Side-chain replacements in a nanobody against a bacterial ArsR/SmtB regulator

Our target is a bacterial metalloregulator, a transcription factor of the ArsR/SmtB family: MEDSTGIDAAAMVAHRGEASGLLKTLANEKRLVICCLLLGGDHTVAELNGALDLSQSALSQHLAVLREADVVRCHRVGQHVRYTLASGPALAVIRALHASFCSP

Our starting nanobody, numbered sequentially like the target, is: QVQLVESGGGLVQAGGTLKLSCAASGSISSLFYMAWYRQAPGKQRELVASILSDRYIFYADSVKGRFTISKDNAENTLYLRMNSLKPEDTAVYYCKAVLVPDGETYEYWGQGTQVTVSS

Folding the sequences together gives this model.
Amino acid sequence: MEDSTGIDAAAMVAHRGEASGLLKTLANEKRLVICCLLLGGDHTVAELNGALDLSQSALSQHLAVLREADVVRCHRVGQHVRYTLASGPALAVIRALHASFCSP
Amino acid sequence: QVQLVESGGGLVQAGGTLKLSCAASGSISSLFYMAWYRQAPGKQRELVASILSDRYIFYADSVKGRFTISKDNAENTLYLRMNSLKPEDTAVYYCKAVLVPDGETYEYWGQGTQVTVSS
């Protein structure tokens, strides 16, 4: 039975593992900032690193976690890899967080 | 609807200084990401500098130490102060803003301002 918000509780329970995994992936301050930078457009690893002041290895580990969870995707442009936010549930969650905490 | 209007471009000698402005108007309450891009003739548009949430600032290596991005929130204006200009900085400079006003992502670009640096 959907409630007044249009949320199907039975469907939520059926997908609880995927949903929980996504939230755990996003429950990291550095990964959230990476996602917010990518809301601004696709970025190279160098552009992300320059904005965050992380070691190369720390950034690579965060990106790997985000890729595995299908939060970000990458593609090669010449000799550079560019990252974008994947369309789907992760993007919706990131937008909701922005709307809740970053809007006036 | 957001409009971005760049100004401050022009012709300058190498070693000179320019300050670019990008005035944002319209429904701008959700602005969180602003950036300067540039495009030289025959090249792809490249990110020069960006600012996320007035906090996380990026500079391309080619401009780091010479360019400064800043934002005046009272005037909703993004600035790029460009010092020690070089002929390789010659390009059209574009302002970009990203908003998320209703759970959707909206990207806006200005029309650009020409910067020409003579040797």
């Amino acid at each position: 039975m959907e409630d007044s918000t249009g949320i199907d509780a039975a469907a939520m329970v059926a997908h609880r593992g995927e949903a929980s995994g996504l939230l755990k992936t996003l429950a990291n301050e550095k990964r959230l900032v990476i996602c917010c930078l990518l809301l601004g457009g696709d970025h190279t690893v160098a552009e992300l690193n320059g904005a965050l002041d992380l070691s190369q290895s720390a950034l690579s580990q965060h990106l790997a976690v985000l890729r595995e969870a299908d939060v970000v995707r990458c593609h090669r442009v010449g000799q550079h890899v560019r990252y974008t936010l994947a369309s789907g549930p992760a993007l919706a969650v990131i937008r909701a967080l922005h709307a809740s905490f970053c809007s006036p | 609807q957001v409009q971005l209007v760049e100004s401050g471009g022009g012709l300058v000698q190498a070693g000179g200084t320019l300050k670019l402005s990008c005035a944002a108007s319209g429904s701008i309450s959700s602005l969180f990401y602003m950036a300067w891009y540039r495009q030289a003739p025959g090249k792809q548009r490249e990110l020069v500098a960006s600012i996320l949430s007035d906090r996380y600032i990026f500079y391309a290596d080619s401009v780091k130490g010479r360019f400064t991005i800043s934002k005046d929130n009272a005037e909703n204006t993004l600035y790029l102060r460009m010092n020690s200009l070089k002929p390789e900085d010659t390009a059209v400079y574009y302002c970009k803003a990203v908003l998320v006003p209703d759970g959707e992502t909206y990207e806006y670009w200005g029309q650009g301002t020409q910067v020409t640096v003579s040797s």

Every structure and every change in binding here is computed, not measured.

1. We begin with L52I in the binder's CDR2. The starting design, our baseline, has no reliably modelled position on the target, so we cannot say what its L52 touches. The replacement is predicted to weaken binding. Isoleucine moves the branch closer to the backbone, but this mutant cannot be placed either, so the cause stays open.

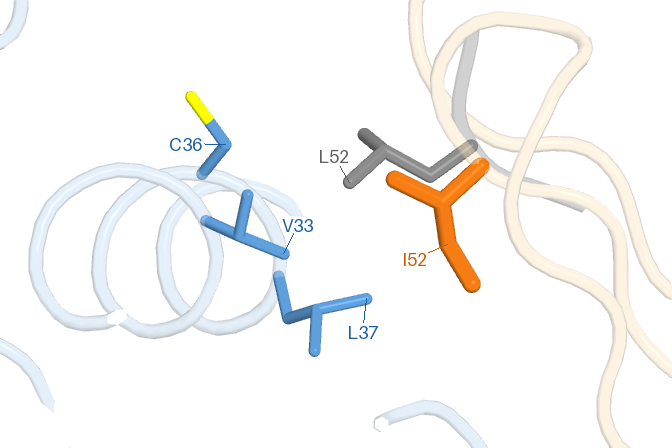
Binder L52I near target V33, C36 and L37, with the old side chain gray, the new one orange and the target's residues blue. These views use one predicted model apiece and draw its polar contacts as dashes; only those that persist from model to model count as bonds in the text.

2. Next we pair F58N in CDR2 with G103Y in CDR3, both at positions with unknown contacts. Judged against the baseline, the pair confers diminished predicted binding. One removes an aromatic ring and the other puts one on a flexible glycine, and without a dependable pose we cannot separate their effects.

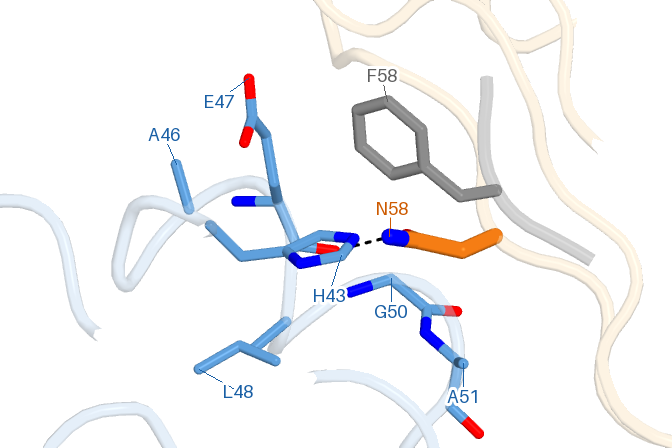
Binder F58N with target H43, A46, E47, L48, G50 and A51.

3. Now consider V100Y, at a CDR3 valine with no established partner. When it is introduced into the baseline, modelled binding is weakened. The larger, more polar side chain leaves the docking as uncertain as before.

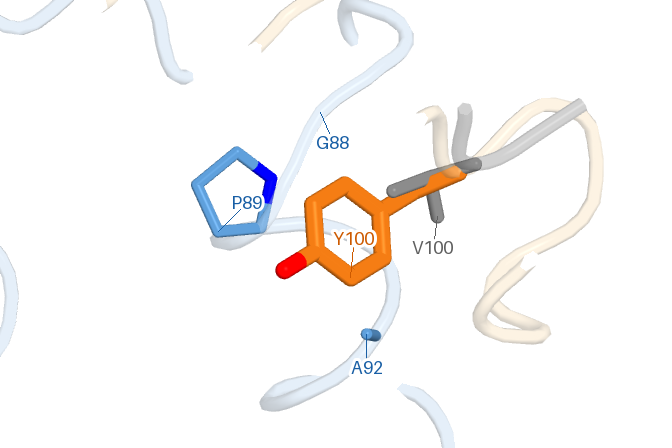
V100Y with target G88, P89 and A92, the old binder overlaid on the new pose.

4. This mutant combines Y56F in CDR2 with E104A in CDR3, again without known contacts. It is predicted to bind less tightly than the baseline. A hydroxyl and a negative charge go together, and no trustworthy complex tells us which matters.

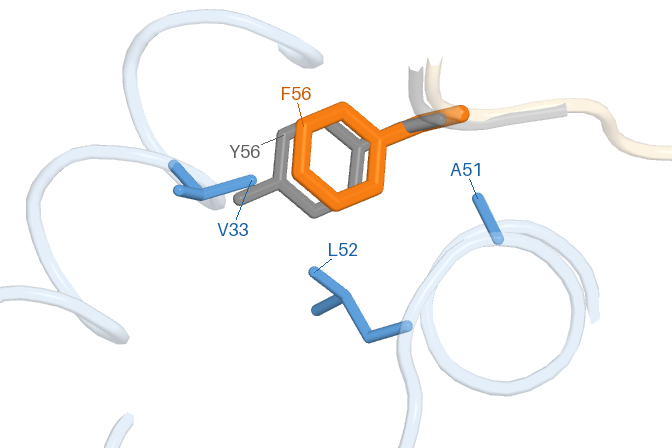
Binder Y56F with target V33, A51 and L52.

5. We return to the binder's L52, its partners still unknown, with L52T. Bearing this replacement, the binder is expected to bind less strongly. The pose remains unresolved. Threonine and isoleucine both branch next to the backbone, so perhaps leucine's shape suits this position better.

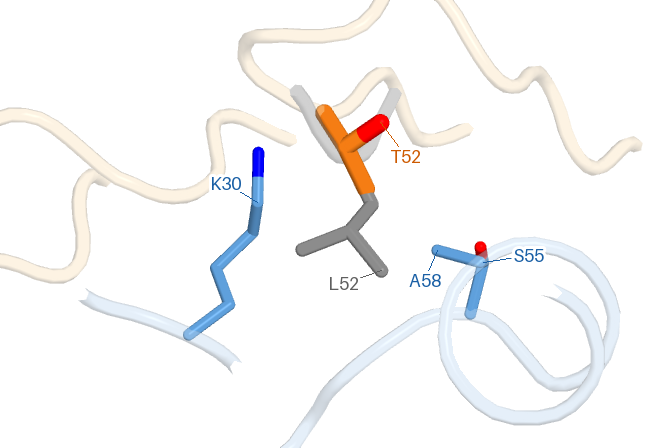
L52T with target K30, S55 and A58, the old binder overlaid on the new pose.

6. Here we make Y33D in CDR1 and I57L in CDR2, neither at a residue we can place against the target. Together they weaken predicted binding. Trading a ring for a short acid is the more drastic chemistry, but no credible pose emerges and either could be responsible.

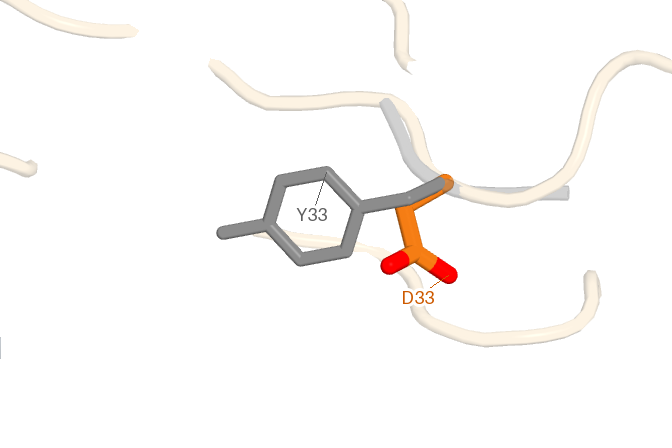
Y33D, with the old binder overlaid on the new pose and no target residue near enough to draw.

7. With V100W, we revisit the CDR3 valine whose contacts are undefined. Relative to the baseline, it confers diminished binding in the model. The complex is still uncertain, though the tyrosine and tryptophan results together suggest that a large ring fits poorly here.

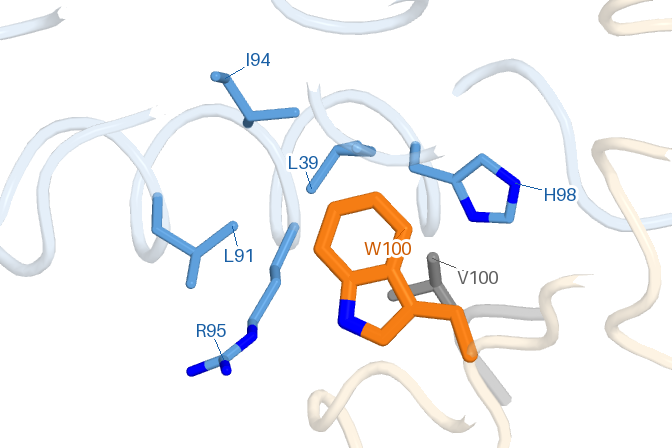
Binder V100W with target L39, L91, I94, R95 and H98.

8. F58Y adds a hydroxyl to the CDR2 phenylalanine, which has no assigned contacts. When it enters the baseline, predicted binding is improved. We now have a credible pose, with the binder's Y58 lying against target E47, G50 and A51. Small glycine and alanine residues plausibly let a ring sit close to this helix, while the hydroxyl may suit its polar surroundings, although no hydrogen bond is identified. This mutant becomes the baseline.

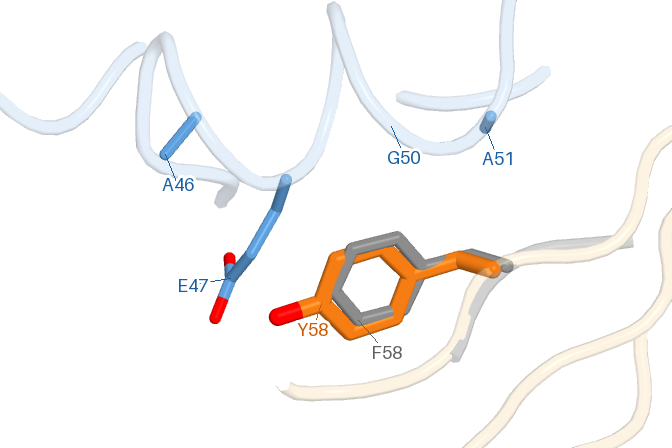
Binder F58Y with target A46, E47, G50 and A51.

9. G103P replaces a CDR3 glycine that only grazes target R95 and A99. The mutant is predicted to bind about as tightly as the baseline. The proline's backbone hydrogen-bonds to R95, while binder F32 gains contact with target C36 and binder V100 with target L39. Those additions bring no clear benefit, so we keep glycine.

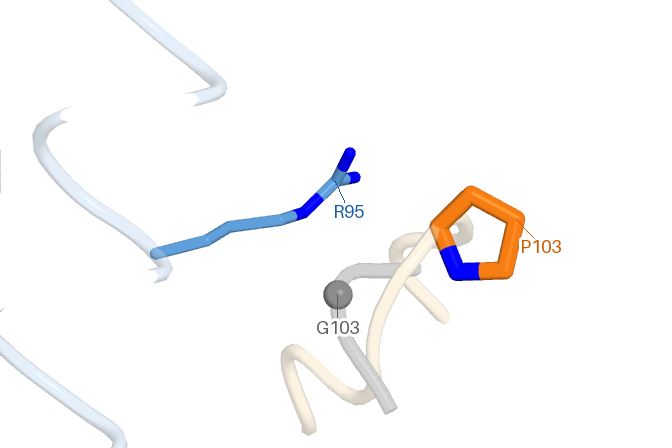
G103P with target R95, the old binder overlaid on the new pose.

10. In CDR1, S30T adds a methyl group to a serine that brushes target H98. Bearing it, the binder has unchanged predicted strength. The threonine only skims target C102 and P104, probably too peripheral a contact to matter, and the baseline stands.

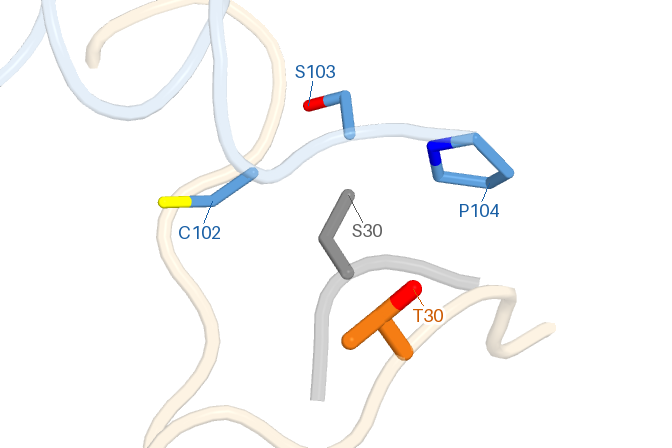
Binder S30T with target C102, S103 and P104.

11. Now we combine L52I and G103Q. The binder's L52 rests on target C36 and L37, and its G103 lightly touches R95 and A99. The pair greatly weakens predicted binding, and the defined pose disappears. Isoleucine may fit that hydrophobic patch poorly, consistent with its earlier result alone, but glutamine could also contribute.

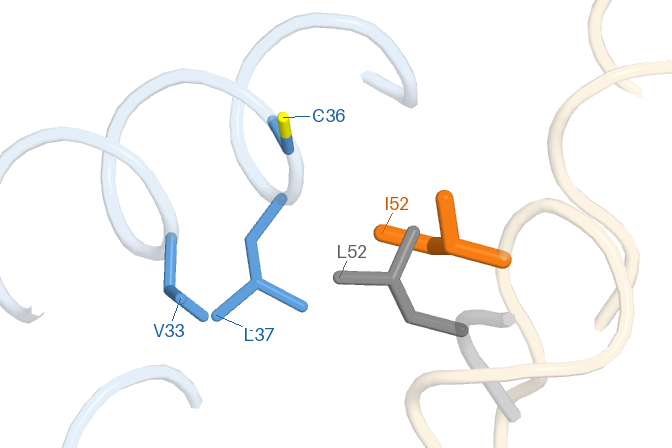
Binder L52I with target V33, C36 and L37.

12. Next come S29Y in CDR1 and P101L in CDR3. The serine just reaches target P104, and the proline has no lasting contact. Judged against the baseline, they confer improved predicted binding. Binder Y29 now lies against P104, a favorable kind of ring pairing. L101 stays off the target but might alter its loop's shape, so neither gets sole credit. We carry both forward.

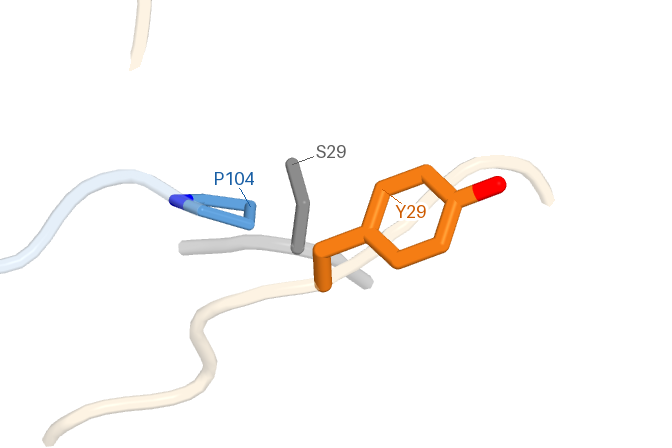
Binder S29Y with target P104.

13. We pair Y58H with G103S. In this baseline, binder Y58 covers target E47, G50 and A51, and the G103 backbone hydrogen-bonds to target R95. When both are introduced, modelled binding is sharply weakened. The binder no longer docks convincingly. Histidine's smaller ring may cover the helix less well, or serine may disturb CDR3.

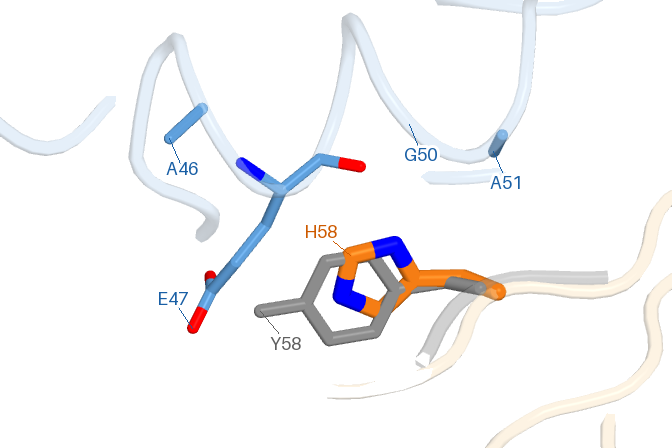
Binder Y58H with target A46, E47, G50 and A51.

14. S50L changes a CDR2 serine that makes no consistent contact with the target. This mutant is predicted to bind more tightly than the baseline. The new leucine meets target L37, and so does binder Y33. A longer nonpolar side chain probably helps bury that hydrophobic residue. We adopt it as the baseline.

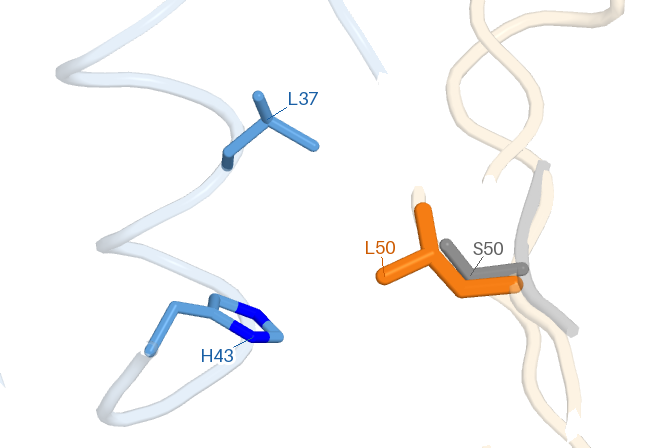
Binder S50L with target L37 and H43.

15. Consider F32Y in CDR1 with Y56R in CDR2. Binder F32 sits against target L39 and H98, and binder Y56 against the target's V33 and L52. Bearing both replacements, the binder is expected to bind far less strongly. No reliable pose survives. Arginine may bring charge onto a hydrophobic patch, or the added hydroxyl may crowd position 32, and we cannot tell which.

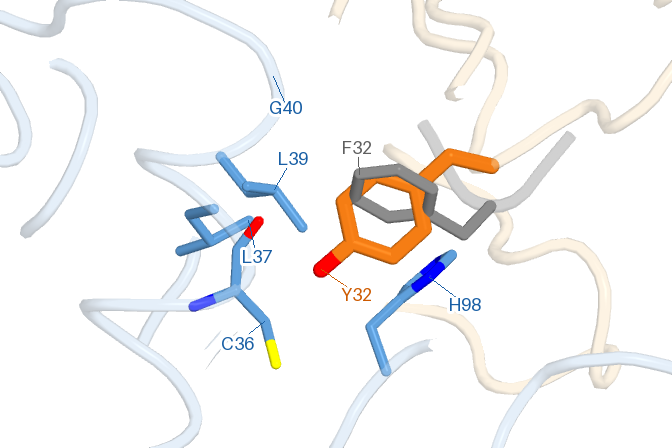
Binder F32Y with target C36, L37, L39, G40 and H98.

16. Now we try F32T with V98T in CDR3. Binder F32 contacts target L39 and H98, while binder V98 lies on target G40. The pair improves predicted binding. T32 hydrogen-bonds to H98 and nestles against it and target S103. T98 keeps the G40 contact and adds a hydrogen bond to its backbone. Binder S53 also bonds to the backbone of target C102, and binder S53 and D54 both meet target P104. Compact hydroxyl-bearing side chains seem to suit these polar partners, though their separate contributions are unknown. Both join the baseline.

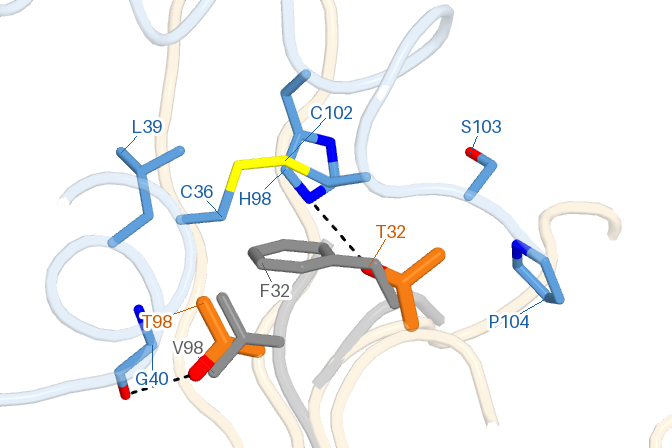
Binder F32T and V98T with target C36, L39, G40, H98, C102, S103 and P104.

17. L99S alters a CDR3 leucine with no persistent target contact. Against the baseline, it confers diminished predicted binding. Serine stays off the target too. Binder Y33 gains a hydrogen bond to the target's G40 backbone and binder V100 reaches target L39, but T32 loses its bond to H98, and S53 lets go of C102 and P104. The leucine may help hold the binding loops in place.

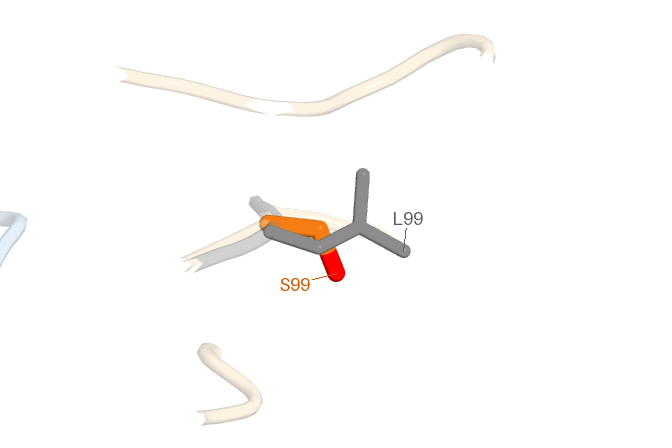
Binder L99S, with no target residue near enough to draw.

18. E107L replaces a CDR3 glutamate that likewise has no regular partner on the target. When it is introduced, predicted binding is greatly weakened. The leucine reaches target G40 and binder T32 touches target C102. However, binder T98 loses its hydrogen bond to G40, and binder S53 and D54 leave target P104. The new contact may come at the cost of shifting a better arrangement.

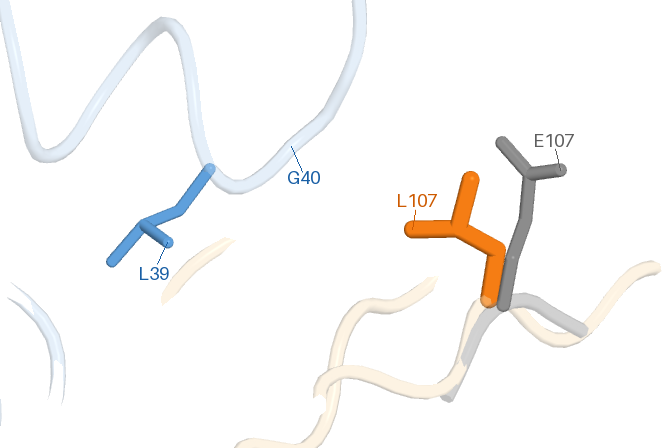
Binder E107L with target L39 and G40.

19. E104G removes a CDR3 side chain that makes only glancing contact with target R95. The mutant is predicted to bind about as tightly as the baseline. Glycine grazes R95 too, the backbone bond to that arginine passes from binder G103 to D102, and binder V100 gains target L39. Binder S53 loses target C102 and P104. These changes may offset one another, and we retain glutamate.

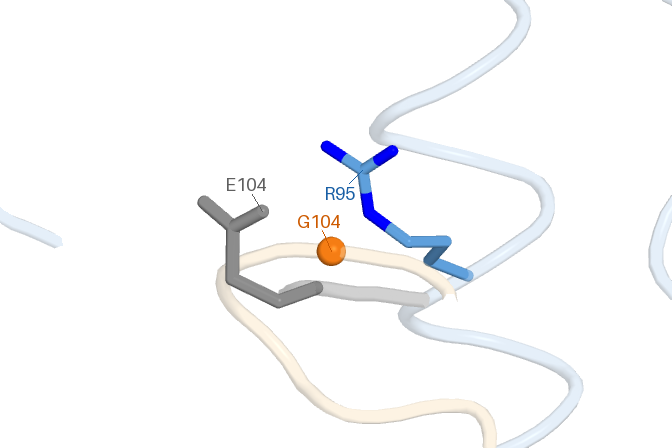
Binder E104G with target R95.

Our best design is mutant 16, carrying S29Y, F32T, S50L, F58Y, V98T and P101L: QVQLVESGGGLVQAGGTLKLSCAASGSIYSLTYMAWYRQAPGKQRELVALILSDRYIYYADSVKGRFTISKDNAENTLYLRMNSLKPEDTAVYYCKATLVLDGETYEYWGQGTQVTVSS

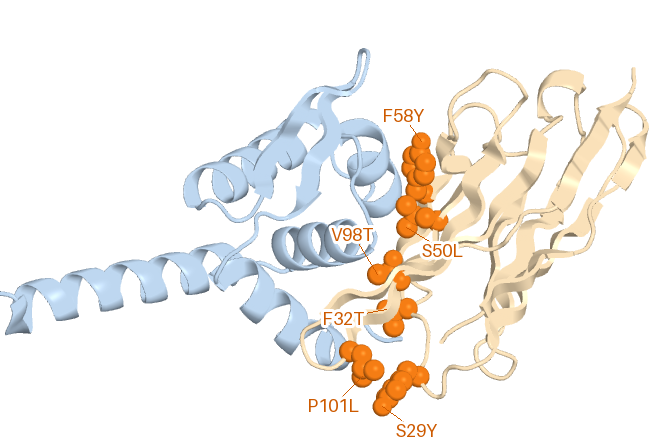
The final complex, with the target pale blue, the binder pale orange and side chains that differ from the start as orange spheres.

Its predicted binding is far better than the start's, with moderate confidence in the interface. So what does this target want?

On its helices, the predictions favor nonpolar and aromatic cover: binder Y58 over target E47, G50 and A51, binder L52 on target C36 and L37, and binder Y56 on the target's V33 and L52. Binder Y33 spans target L37, G40 and H43, hydrogen-bonding to the histidine, and framework L47 meets target E47. Leucine is favored over serine at binder position 50, although its L37 contact, like Y29's with P104, is not evident in the final model.

Elsewhere, they favor compact side chains and hydrogen bonds. Binder T32 bonds to target H98, and binder K96 and T98 to the target's G40 backbone. Binder S53 and D54 meet the target loop from C102 to P104. Binder V100 rests on target R95 and H98, while binder T105 and the G103 backbone bond to R95.

The predictions argue against isoleucine or threonine at binder position 52 and large rings at 100, although these were tested alone only before a pose was defined. They also favor leaving binder L99 and E107 intact: a residue can matter without touching the target, and a new contact can cost more than it adds.